Q: What is the target, and where is its site? The sequences are these.

Target: MLNILFICHGNICRSTMAEFMFRNMVRKAGREKDFLVESAATSREEIGNDIHPGTKKKLQENDVPYERHYARQMSRTDYNKFDYLIGMDDANVRNIIRIAGGDPEKKTAASDN

Starting antibody Fv: VH: QVQLQQPGTDLVKPGASVKLSCKASGYTYTFEAVHWVKQRPGQGLEWIGNIFTRSDRINQNEKFKNKATLTVDKSSSTAYMHLSSLTSEDSAVYYCAILDPVDEYWGQGTTLTVSS VL: DIVMTQSQKFMSTSVGDRVSVTCKASQNVRKVVAWYQQKPGQSPKALIYSASDRQSGVPDRFTGSGSGTDFTLTISDVQSEDLTEYFCEQYNKNKHTFGGGTKLEIK

Folding the sequences together gives this model.
């Protein structure tokens, strides 16, 4: 099983989009049991909020299923739980590394958008 | 290093208004939100509200809806809280804070005394 | 509005002991809870976020637990500097509520 965490600032837009799009891709490939896919925030300012309405609209337009989401903070323990931690931009990657206390296993990357 | 600078004390009369300041210094990036917290002597912490520095979005404790008004002056990196119609119940220490997992900062607090 | 209740305002303990401070939410806040320490005359300091995650620089003797409505801050091997006041906070959906506080005192 491969564990993937998508991270953005608030965990209501970009990282939720990535989570649900990736989950849909693995479902269509019949590979749901091979992956754990989650998302998280680098800040506490949107914690507990659902997917942003604009993001829901984009997911709907692309026929990507989604579910009720509760934005959550990334924790230091997420570094050990996940095999890859993917920031939505370079600032996200820097904050992932600060929260984790480093990146010794080189698990972090930025999404190329 | 980020510091949140607040005046140490302020003394005002009942019925007046006051504008408390919280000046940020030493930062290289705009922080997300500034929080305001009240603490009466010998009592606990009470969240007043926050203001998002980029969007000016405000979230506020309903208890303070008609008491406190939050603003930000981006050019001076200063957050403000205006307290109106002061009574002795408004006598407290008022903190400003940034509350993120990696960027937690608190002002020293302003001691407001409302006395006749 | 979500009320956070710390039913014990004072607790007695000794250096080296293990003590648990409790906090109850009036409704389900999942794990969206923080714990703060405040020494006399000082600003609060965050210890725990997301119910169980330690803030950077916080000693391992501080642990947080719970989800839903019941939350606990446990201090193992209590030190003299830990004999001060502790507050829980819920911060769900852009709203913040503090508990009333619990003061740890020497027995």
């Amino acid at each position: 099983m491969l564990n993937i965490l998508f991270i953005c600032h608030g965990n209501i837009c970009r990282s939720t989009m990535a989570e649900f799009m990736f989950r849909n891709m693995v479902r269509k490939a019949g590979r749901e049991k091979d992956f754990l896919v989650e998302s998280a925030a680098t800040s506490r300012e949107e914690i507990g909020n659902d997917i942003h309405p604009g993001t829901k609209k984009k997911l709907q337009e692309n026929d990507v299923p989604y579910e009720r989401h509760y934005a959550r903070q990334m924790s230091r323990t997420d570094y050990n739980k996940f095999d890859y931690l993917i920031g939505m931009d370079d600032a996200n990657v820097r904050n992932i590394i600060r929260i984790a206390g480093g990146d010794p296993e080189k698990k972090t990357a930025a999404s190329d958008n | 290093q980020v510091q949140l600078q607040q005046p140490g004390t302020d003394l005002v009369k009942p019925g007046a208004s006051v504008k408390l300041s919280c000046k940020a210094s030493g930062y290289t990036y705009t922080f997300e939100a500034v929080h305001w917290v009240k603490q009466r002597p010998g009592q606990g912490l009470e969240w007043i509200g926050n203001i998002f520095t980029r969007s000016d979005r405000i979230n506020q404790n309903e208890k303070f809806k008609n008491k406190a008004t939050l603003t930000v002056d981006k050019s001076s990196s200063t957050a403000y809280m205006h307290l109106s119609s002061l009574t002795s119940e408004d006598s407290a220490v008022y903190y400003c804070a940034i509350l993120d997992p990696v960027d937690e900062y608190w002002g020293q607090g302003t001691t407001l005394t409302v006395s006749s | 509005d979500i009320v956070m209740t710390q039913s014990q305002k004072f607790m007695s303990t000794s250096v080296g002991d293990r003590v648990s401070v409790t906090c109850k939410a009036s409704q389900n806040v999942r794990k969206v809870v923080a714990w703060y320490q405040q020494k006399p005359g000082q600003s609060p300091k965050a210890l725990i976020y997301s119910a169980s995650d330690r803030q950077s620089g916080v000693p391992d003797r501080f642990t947080g637990s719970g989800s839903g409505t019941d939350f606990t801050l446990t201090i193992s091997d209590v030190q003299s500097e830990d004999l001060t006041e502790y507050f829980c906070e819920q911060y769900n959906k852009n709203k913040h509520t503090f508990g009333g506080g619990t003061k740890l005192e020497i027995k």

A: It is a protein tyrosine phosphatase from Eubacteriales. The site spans the Thr42 to Asn49 loop, the stretch from Arg68 to Thr77, helical Asn95, Arg98 and Ile99, and His9 and Arg14. All structures and binding outcomes here are computed predictions, not measurements. Numbering runs sequentially along each chain.

Q: What does heavy-chain p.Val102Arg with light-chain p.Lys93His do?

A: The pair is predicted to be deleterious. These substitutions lie in CDR-H3 and CDR-L3, but neither the start nor the variant has a reliable pose, so contacts cannot explain it. The start remains the parent sequence, the best so far.

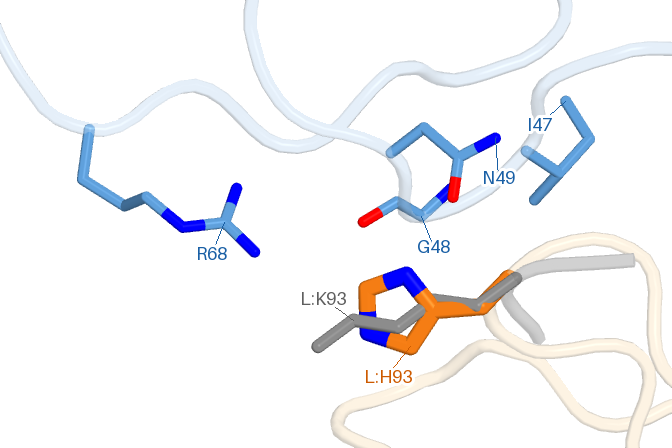
Light-chain p.Lys93His near target Ile47, Gly48, Asn49 and Arg68, with the old side chain gray, the new orange and the target blue. These views use one predicted model apiece and draw its polar contacts as dashes; the text follows the consensus of the predictions, so the two can differ.

Q: And light-chain p.Ser50Tyr/p.Asn94Trp?

A: Predicted binding is weaker. Large aromatics replace small polar residues in CDR-L2 and CDR-L3, but the placement stays too uncertain to suggest a reason. Neither is kept.

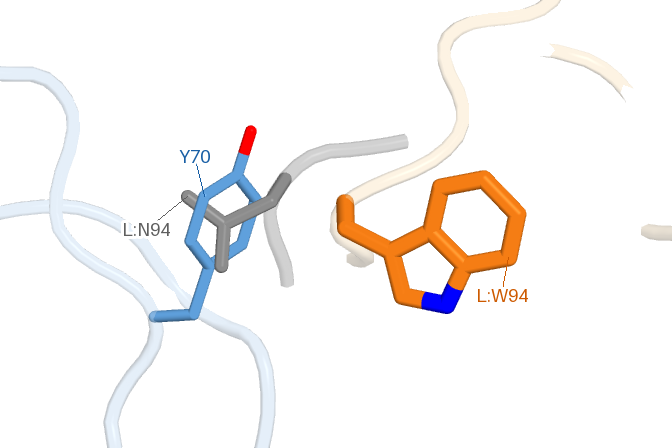
Light-chain p.Asn94Trp near target Tyr70.

Q: What about heavy-chain p.Ala33Ser with light-chain p.Asp53Glu?

A: This trial comes out far ahead in the prediction and becomes the parent sequence. A defined pose appears, in which Glu53 of CDR-L2 lies against target Ser75 and hydrogen-bonds to it and Thr77. Ser33 in CDR-H1 makes no lasting contact. Glutamate's extra reach may suit those hydroxyl-bearing residues, though neither substitution is tested alone.

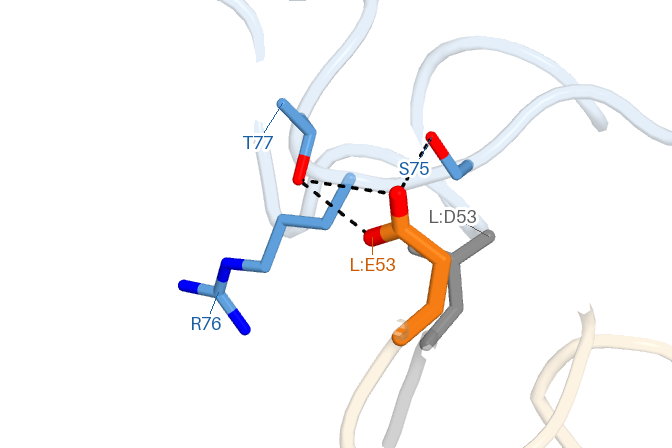
Light-chain p.Asp53Glu beside target Ser75, Arg76 and Thr77.

Q: How does heavy-chain p.Ser55Phe fare?

A: It is computed to be strongly unfavorable and is dropped. Ser55 in CDR-H2 grazes target Glu45, while phenylalanine finds no steady partner. Heavy-chain Glu32 also leaves target Ser43, and light-chain Glu53 loses its hydrogen bonds. A bulky ring beside this acidic loop may displace the binder.

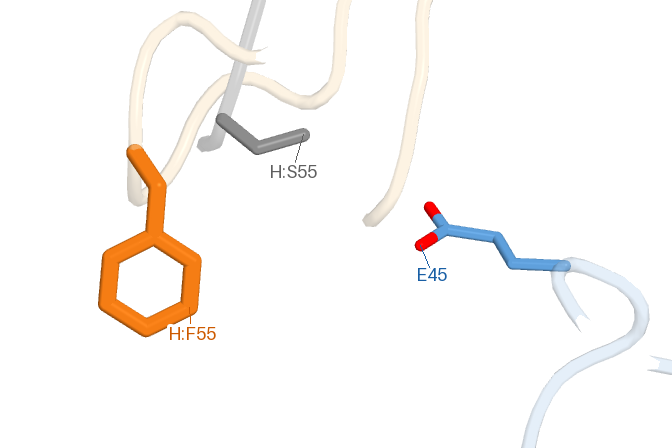
Heavy-chain p.Ser55Phe near target Glu45.

Q: What happens with heavy-chain p.Leu99Trp/p.Asp103Met?

A: Predicted binding is much weaker, so the parent sequence stays. In CDR-H3, Leu99's backbone hydrogen bond to target Arg44 gives way to tryptophan packing, and methionine cannot keep Asp103's salt bridge to target Arg98. Heavy-chain Ser33 and His35 gain hydrogen bonds to target Glu45, but light-chain Glu53 loses its own. Added bulk, lost charge or both could be responsible.

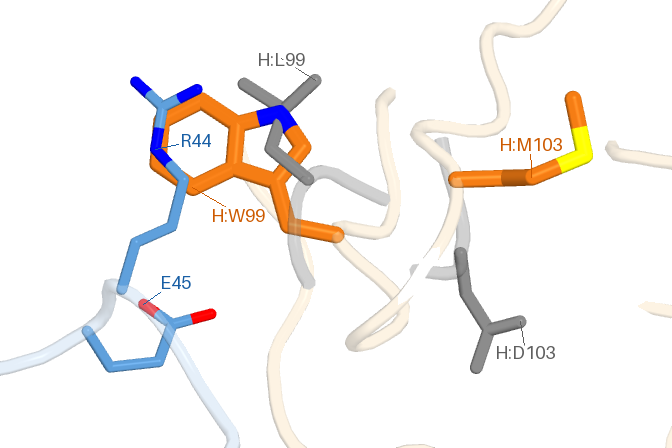
Heavy-chain p.Leu99Trp/p.Asp103Met, with target Arg44 and Glu45.

Q: And heavy-chain p.Phe52His/p.Pro101His?

A: The pair falls far behind in the prediction and is discarded. His52 keeps phenylalanine's contact with target Glu45 and adds a hydrogen bond. His101 extends proline's contact with target Ile99 to Thr42 and Gln73, hydrogen-bonding to the latter. However, heavy-chain Glu32 separates from target Ser43, and light-chain Glu53 loses its bond to target Ser75. The local gains may come at the cost of the overall fit.

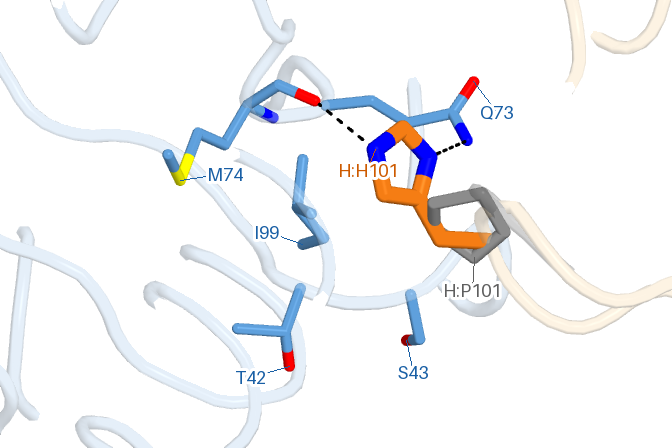
Heavy-chain p.Pro101His among target Thr42, Ser43, Gln73, Met74 and Ile99.

Q: What does heavy-chain p.Phe52Lys do alone?

A: It is predicted to be very harmful and is not kept. Lysine trades the ring's packing against target Glu45 for salt bridges to Glu45 and Glu46. Meanwhile heavy-chain Arg57 loses its bridge to Glu46, and the same Ser43 and Ser75 contacts disappear. Lysine may compete with Arg57, and both replacements at 52 suggest that phenylalanine's nonpolar face matters more than polar pairing.

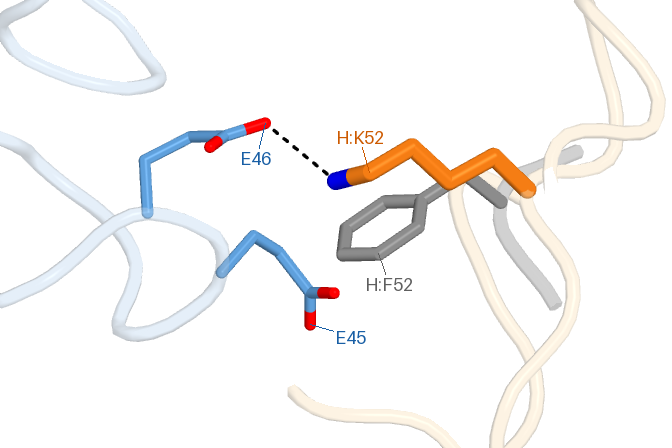
Heavy-chain p.Phe52Lys beside target Glu45 and Glu46.

Q: What about heavy-chain p.Arg57Tyr with light-chain p.Arg30Gly?

A: The prediction puts this far behind the parent sequence, which stands. Arg57 in CDR-H2 forms salt bridges with target Glu45 and Glu46, and Arg30 in CDR-L1 rests against target Tyr70. Neither replacement holds a contact, and light-chain Glu53 leaves target Ser75. New heavy-chain hydrogen bonds to Glu45 apparently cannot compensate, though the two substitutions' effects cannot be separated.

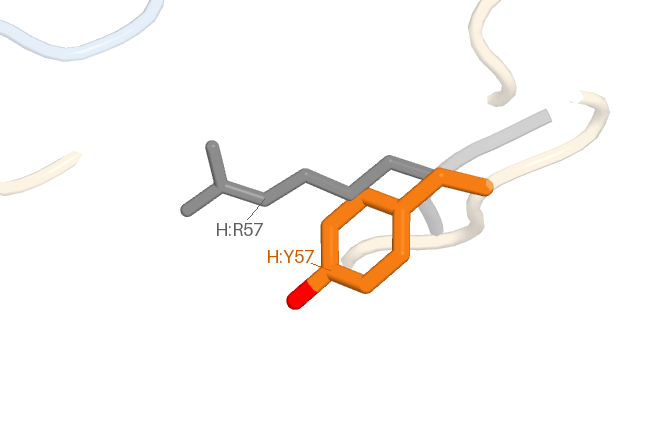
Heavy-chain p.Arg57Tyr, with no target residue close enough to draw.

Q: And heavy-chain p.Arg57Asn with light-chain p.Glu53Gln?

A: These are computed to be highly unfavorable and are set aside. Asn57 loses arginine's salt bridges. Gln53 still lies against target Ser75, but without hydrogen bonds to it or Thr77. Charge may matter at either position, since an amide has no positive charge for the glutamates and accepts hydrogen bonds less strongly than a carboxylate.

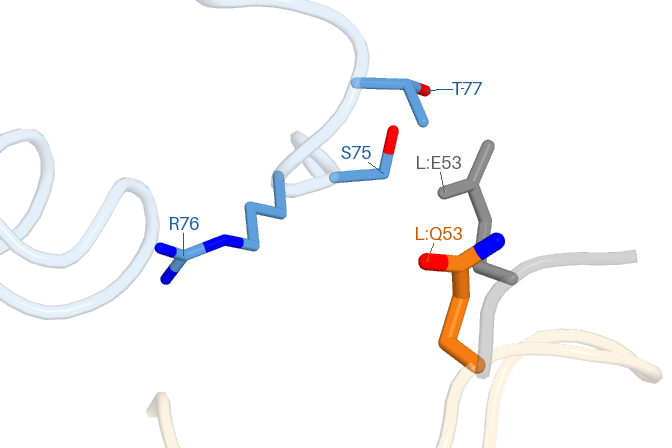
Light-chain p.Glu53Gln beside target Ser75, Arg76 and Thr77.

Q: How does heavy-chain p.Arg57Lys with light-chain p.Lys95Leu fare?

A: It is predicted to be beneficial, and both enter the parent sequence. Lys57 keeps the salt bridge to target Glu46, though not to Glu45. Position 95 in CDR-L3 has no steady target contact before or after. Unlike tyrosine and asparagine, lysine preserves the charge at 57, but the contacts do not explain the gain.

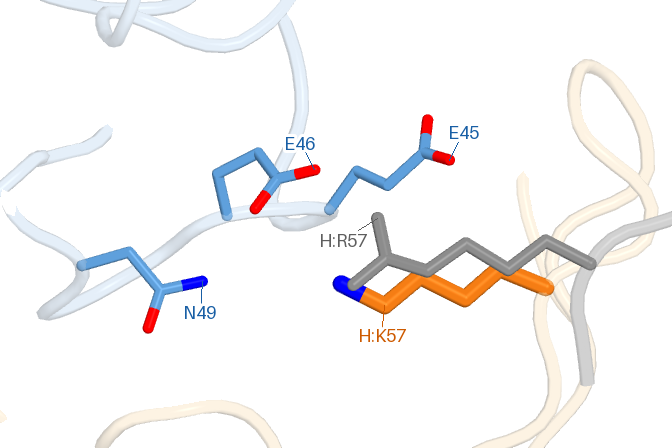
Heavy-chain p.Arg57Lys near target Glu45, Glu46 and Asn49.

Q: What about heavy-chain p.Leu99Lys with light-chain p.Lys93Arg?

A: Together they are predicted to be neutral, and the parent sequence is unchanged. Lys99 only brushes target Arg44, where leucine packs. Arg93 behaves like lysine, hydrogen-bonding backbone to backbone with target Ile47, touching Gly48 and sitting near the like-charged Arg68. A backbone bond needs no particular side chain, which may explain the tolerance.

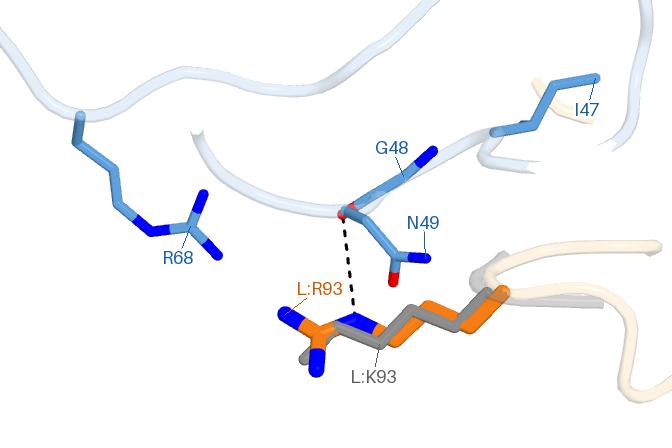
Light-chain p.Lys93Arg near target Ile47, Gly48, Asn49 and Arg68.

Q: And light-chain p.Asn92Ser?

A: Predicted binding is far weaker, so asparagine stays. Asn92 lightly touches target Ile47 and Gly48, and serine only Ile47. Heavy-chain Arg54 also moves away from the like-charged target Arg14. These small changes do not account for so large a loss. Asparagine might help shape CDR-L3.

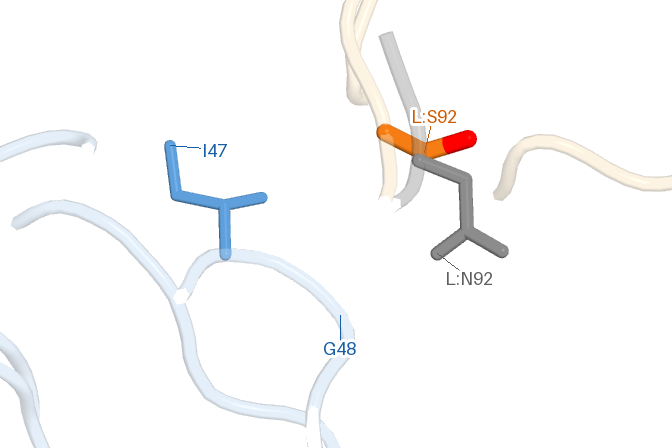
Light-chain p.Asn92Ser beside target Ile47 and Gly48.

Q: What does heavy-chain p.Pro101Leu do?

A: It is predicted to be helpful and joins the parent sequence. Leucine retains proline's backbone hydrogen bond to target Gln73 and its contacts with Arg98 and Ile99, while also reaching Thr42 and Asn95. Light-chain Tyr91 now meets target Arg44, although heavy-chain Val102 leaves Arg98. The larger nonpolar side chain probably fills the space beside the helix better.

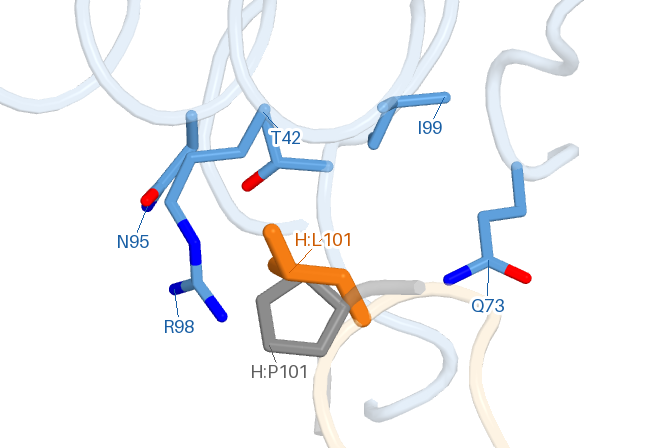
Heavy-chain p.Pro101Leu among target Thr42, Gln73, Asn95, Arg98 and Ile99.

Q: What happens with heavy-chain p.Glu32Asp/p.Leu101Pro?

A: This comes out behind in the prediction and is not adopted. Glu32 lies against target Ser43 and hydrogen-bonds to the Arg44 backbone, whereas the shorter aspartate only skims these and His9. Proline retains just Ile99 of leucine's partners. Undoing the leucine could itself explain the decline, so aspartate's share is uncertain.

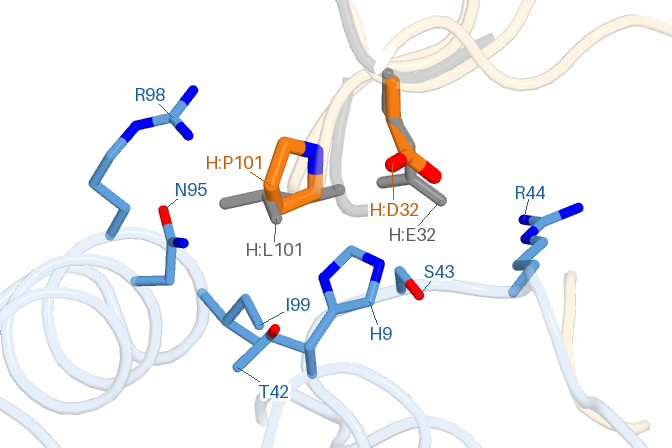
Heavy-chain p.Glu32Asp/p.Leu101Pro, with target His9, Thr42, Ser43, Arg44, Asn95, Arg98 and Ile99.

Q: And heavy-chain p.Glu104Pro with light-chain p.Glu53Leu?

A: The pair is predicted to be severely deleterious and is dropped. Beforehand, Glu104 hardly reaches target Arg44, while Glu53 hydrogen-bonds to target Ser75 and Thr77. The variant has no dependable pose. Leucine's side chain cannot make those bonds, and proline may distort CDR-H3, so either could contribute.

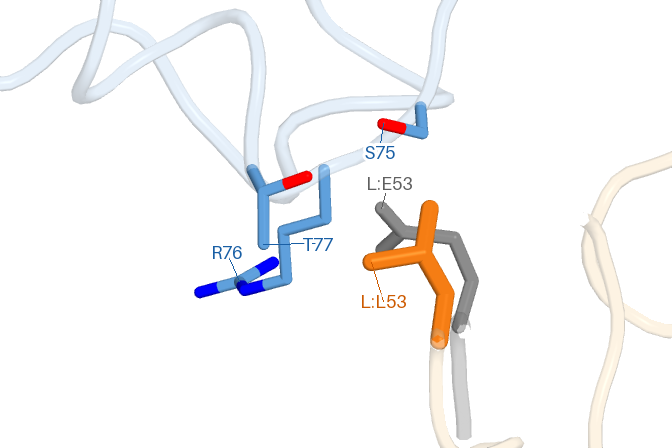
Light-chain p.Glu53Leu near target Ser75, Arg76 and Thr77.

Q: Which design is best overall?

A: The one carrying heavy-chain p.Ala33Ser/p.Arg57Lys/p.Pro101Leu and light-chain p.Asp53Glu/p.Lys95Leu. Its predicted binding is far stronger than the start's, and its interface is confidently modeled.

Final sequence: VH: QVQLQQPGTDLVKPGASVKLSCKASGYTYTFESVHWVKQRPGQGLEWIGNIFTRSDKINQNEKFKNKATLTVDKSSSTAYMHLSSLTSEDSAVYYCAILDLVDEYWGQGTTLTVSS VL: DIVMTQSQKFMSTSVGDRVSVTCKASQNVRKVVAWYQQKPGQSPKALIYSASERQSGVPDRFTGSGSGTDFTLTISDVQSEDLTEYFCEQYNKNLHTFGGGTKLEIK

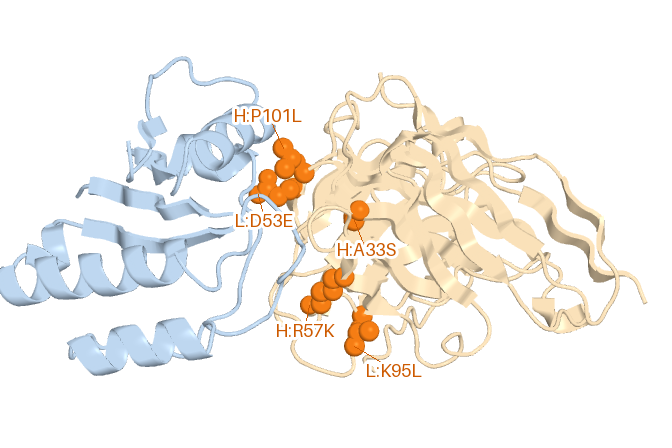
The final complex, with the target pale blue, the binder pale orange and side chains that differ from the start as orange spheres.

Q: What does this target want from a binder?

A: The predictions favor glutamate at light-chain 53, facing target Ser75 and Thr77, and leucine at heavy-chain 101, against target Thr42, Asn95, Arg98 and Ile99. An acidic partner for Arg98 also features, heavy-chain Asp100 in the final model.

Along the target's Ser43 to Glu46 stretch, they favor heavy-chain Glu32 for reach, Phe52 for packing, a small polar Ser55 that ends up hydrogen-bonded to Glu45, and probably a positive residue at 57, although its salt bridge is not evident in the final model. Light-chain Tyr91 through Asn94 hold the same loop, partly through backbone bonds, with Asn92 worth preserving, and light-chain Arg30 covers target Tyr70.

The predictions disfavor bulk at heavy-chain 55, lysine at heavy-chain 52 and, on evidence from paired substitutions, uncharged residues at heavy-chain 57 or light-chain 53. Above all, they warn against gaining local bonds while losing the hold on target Ser43 and Ser75.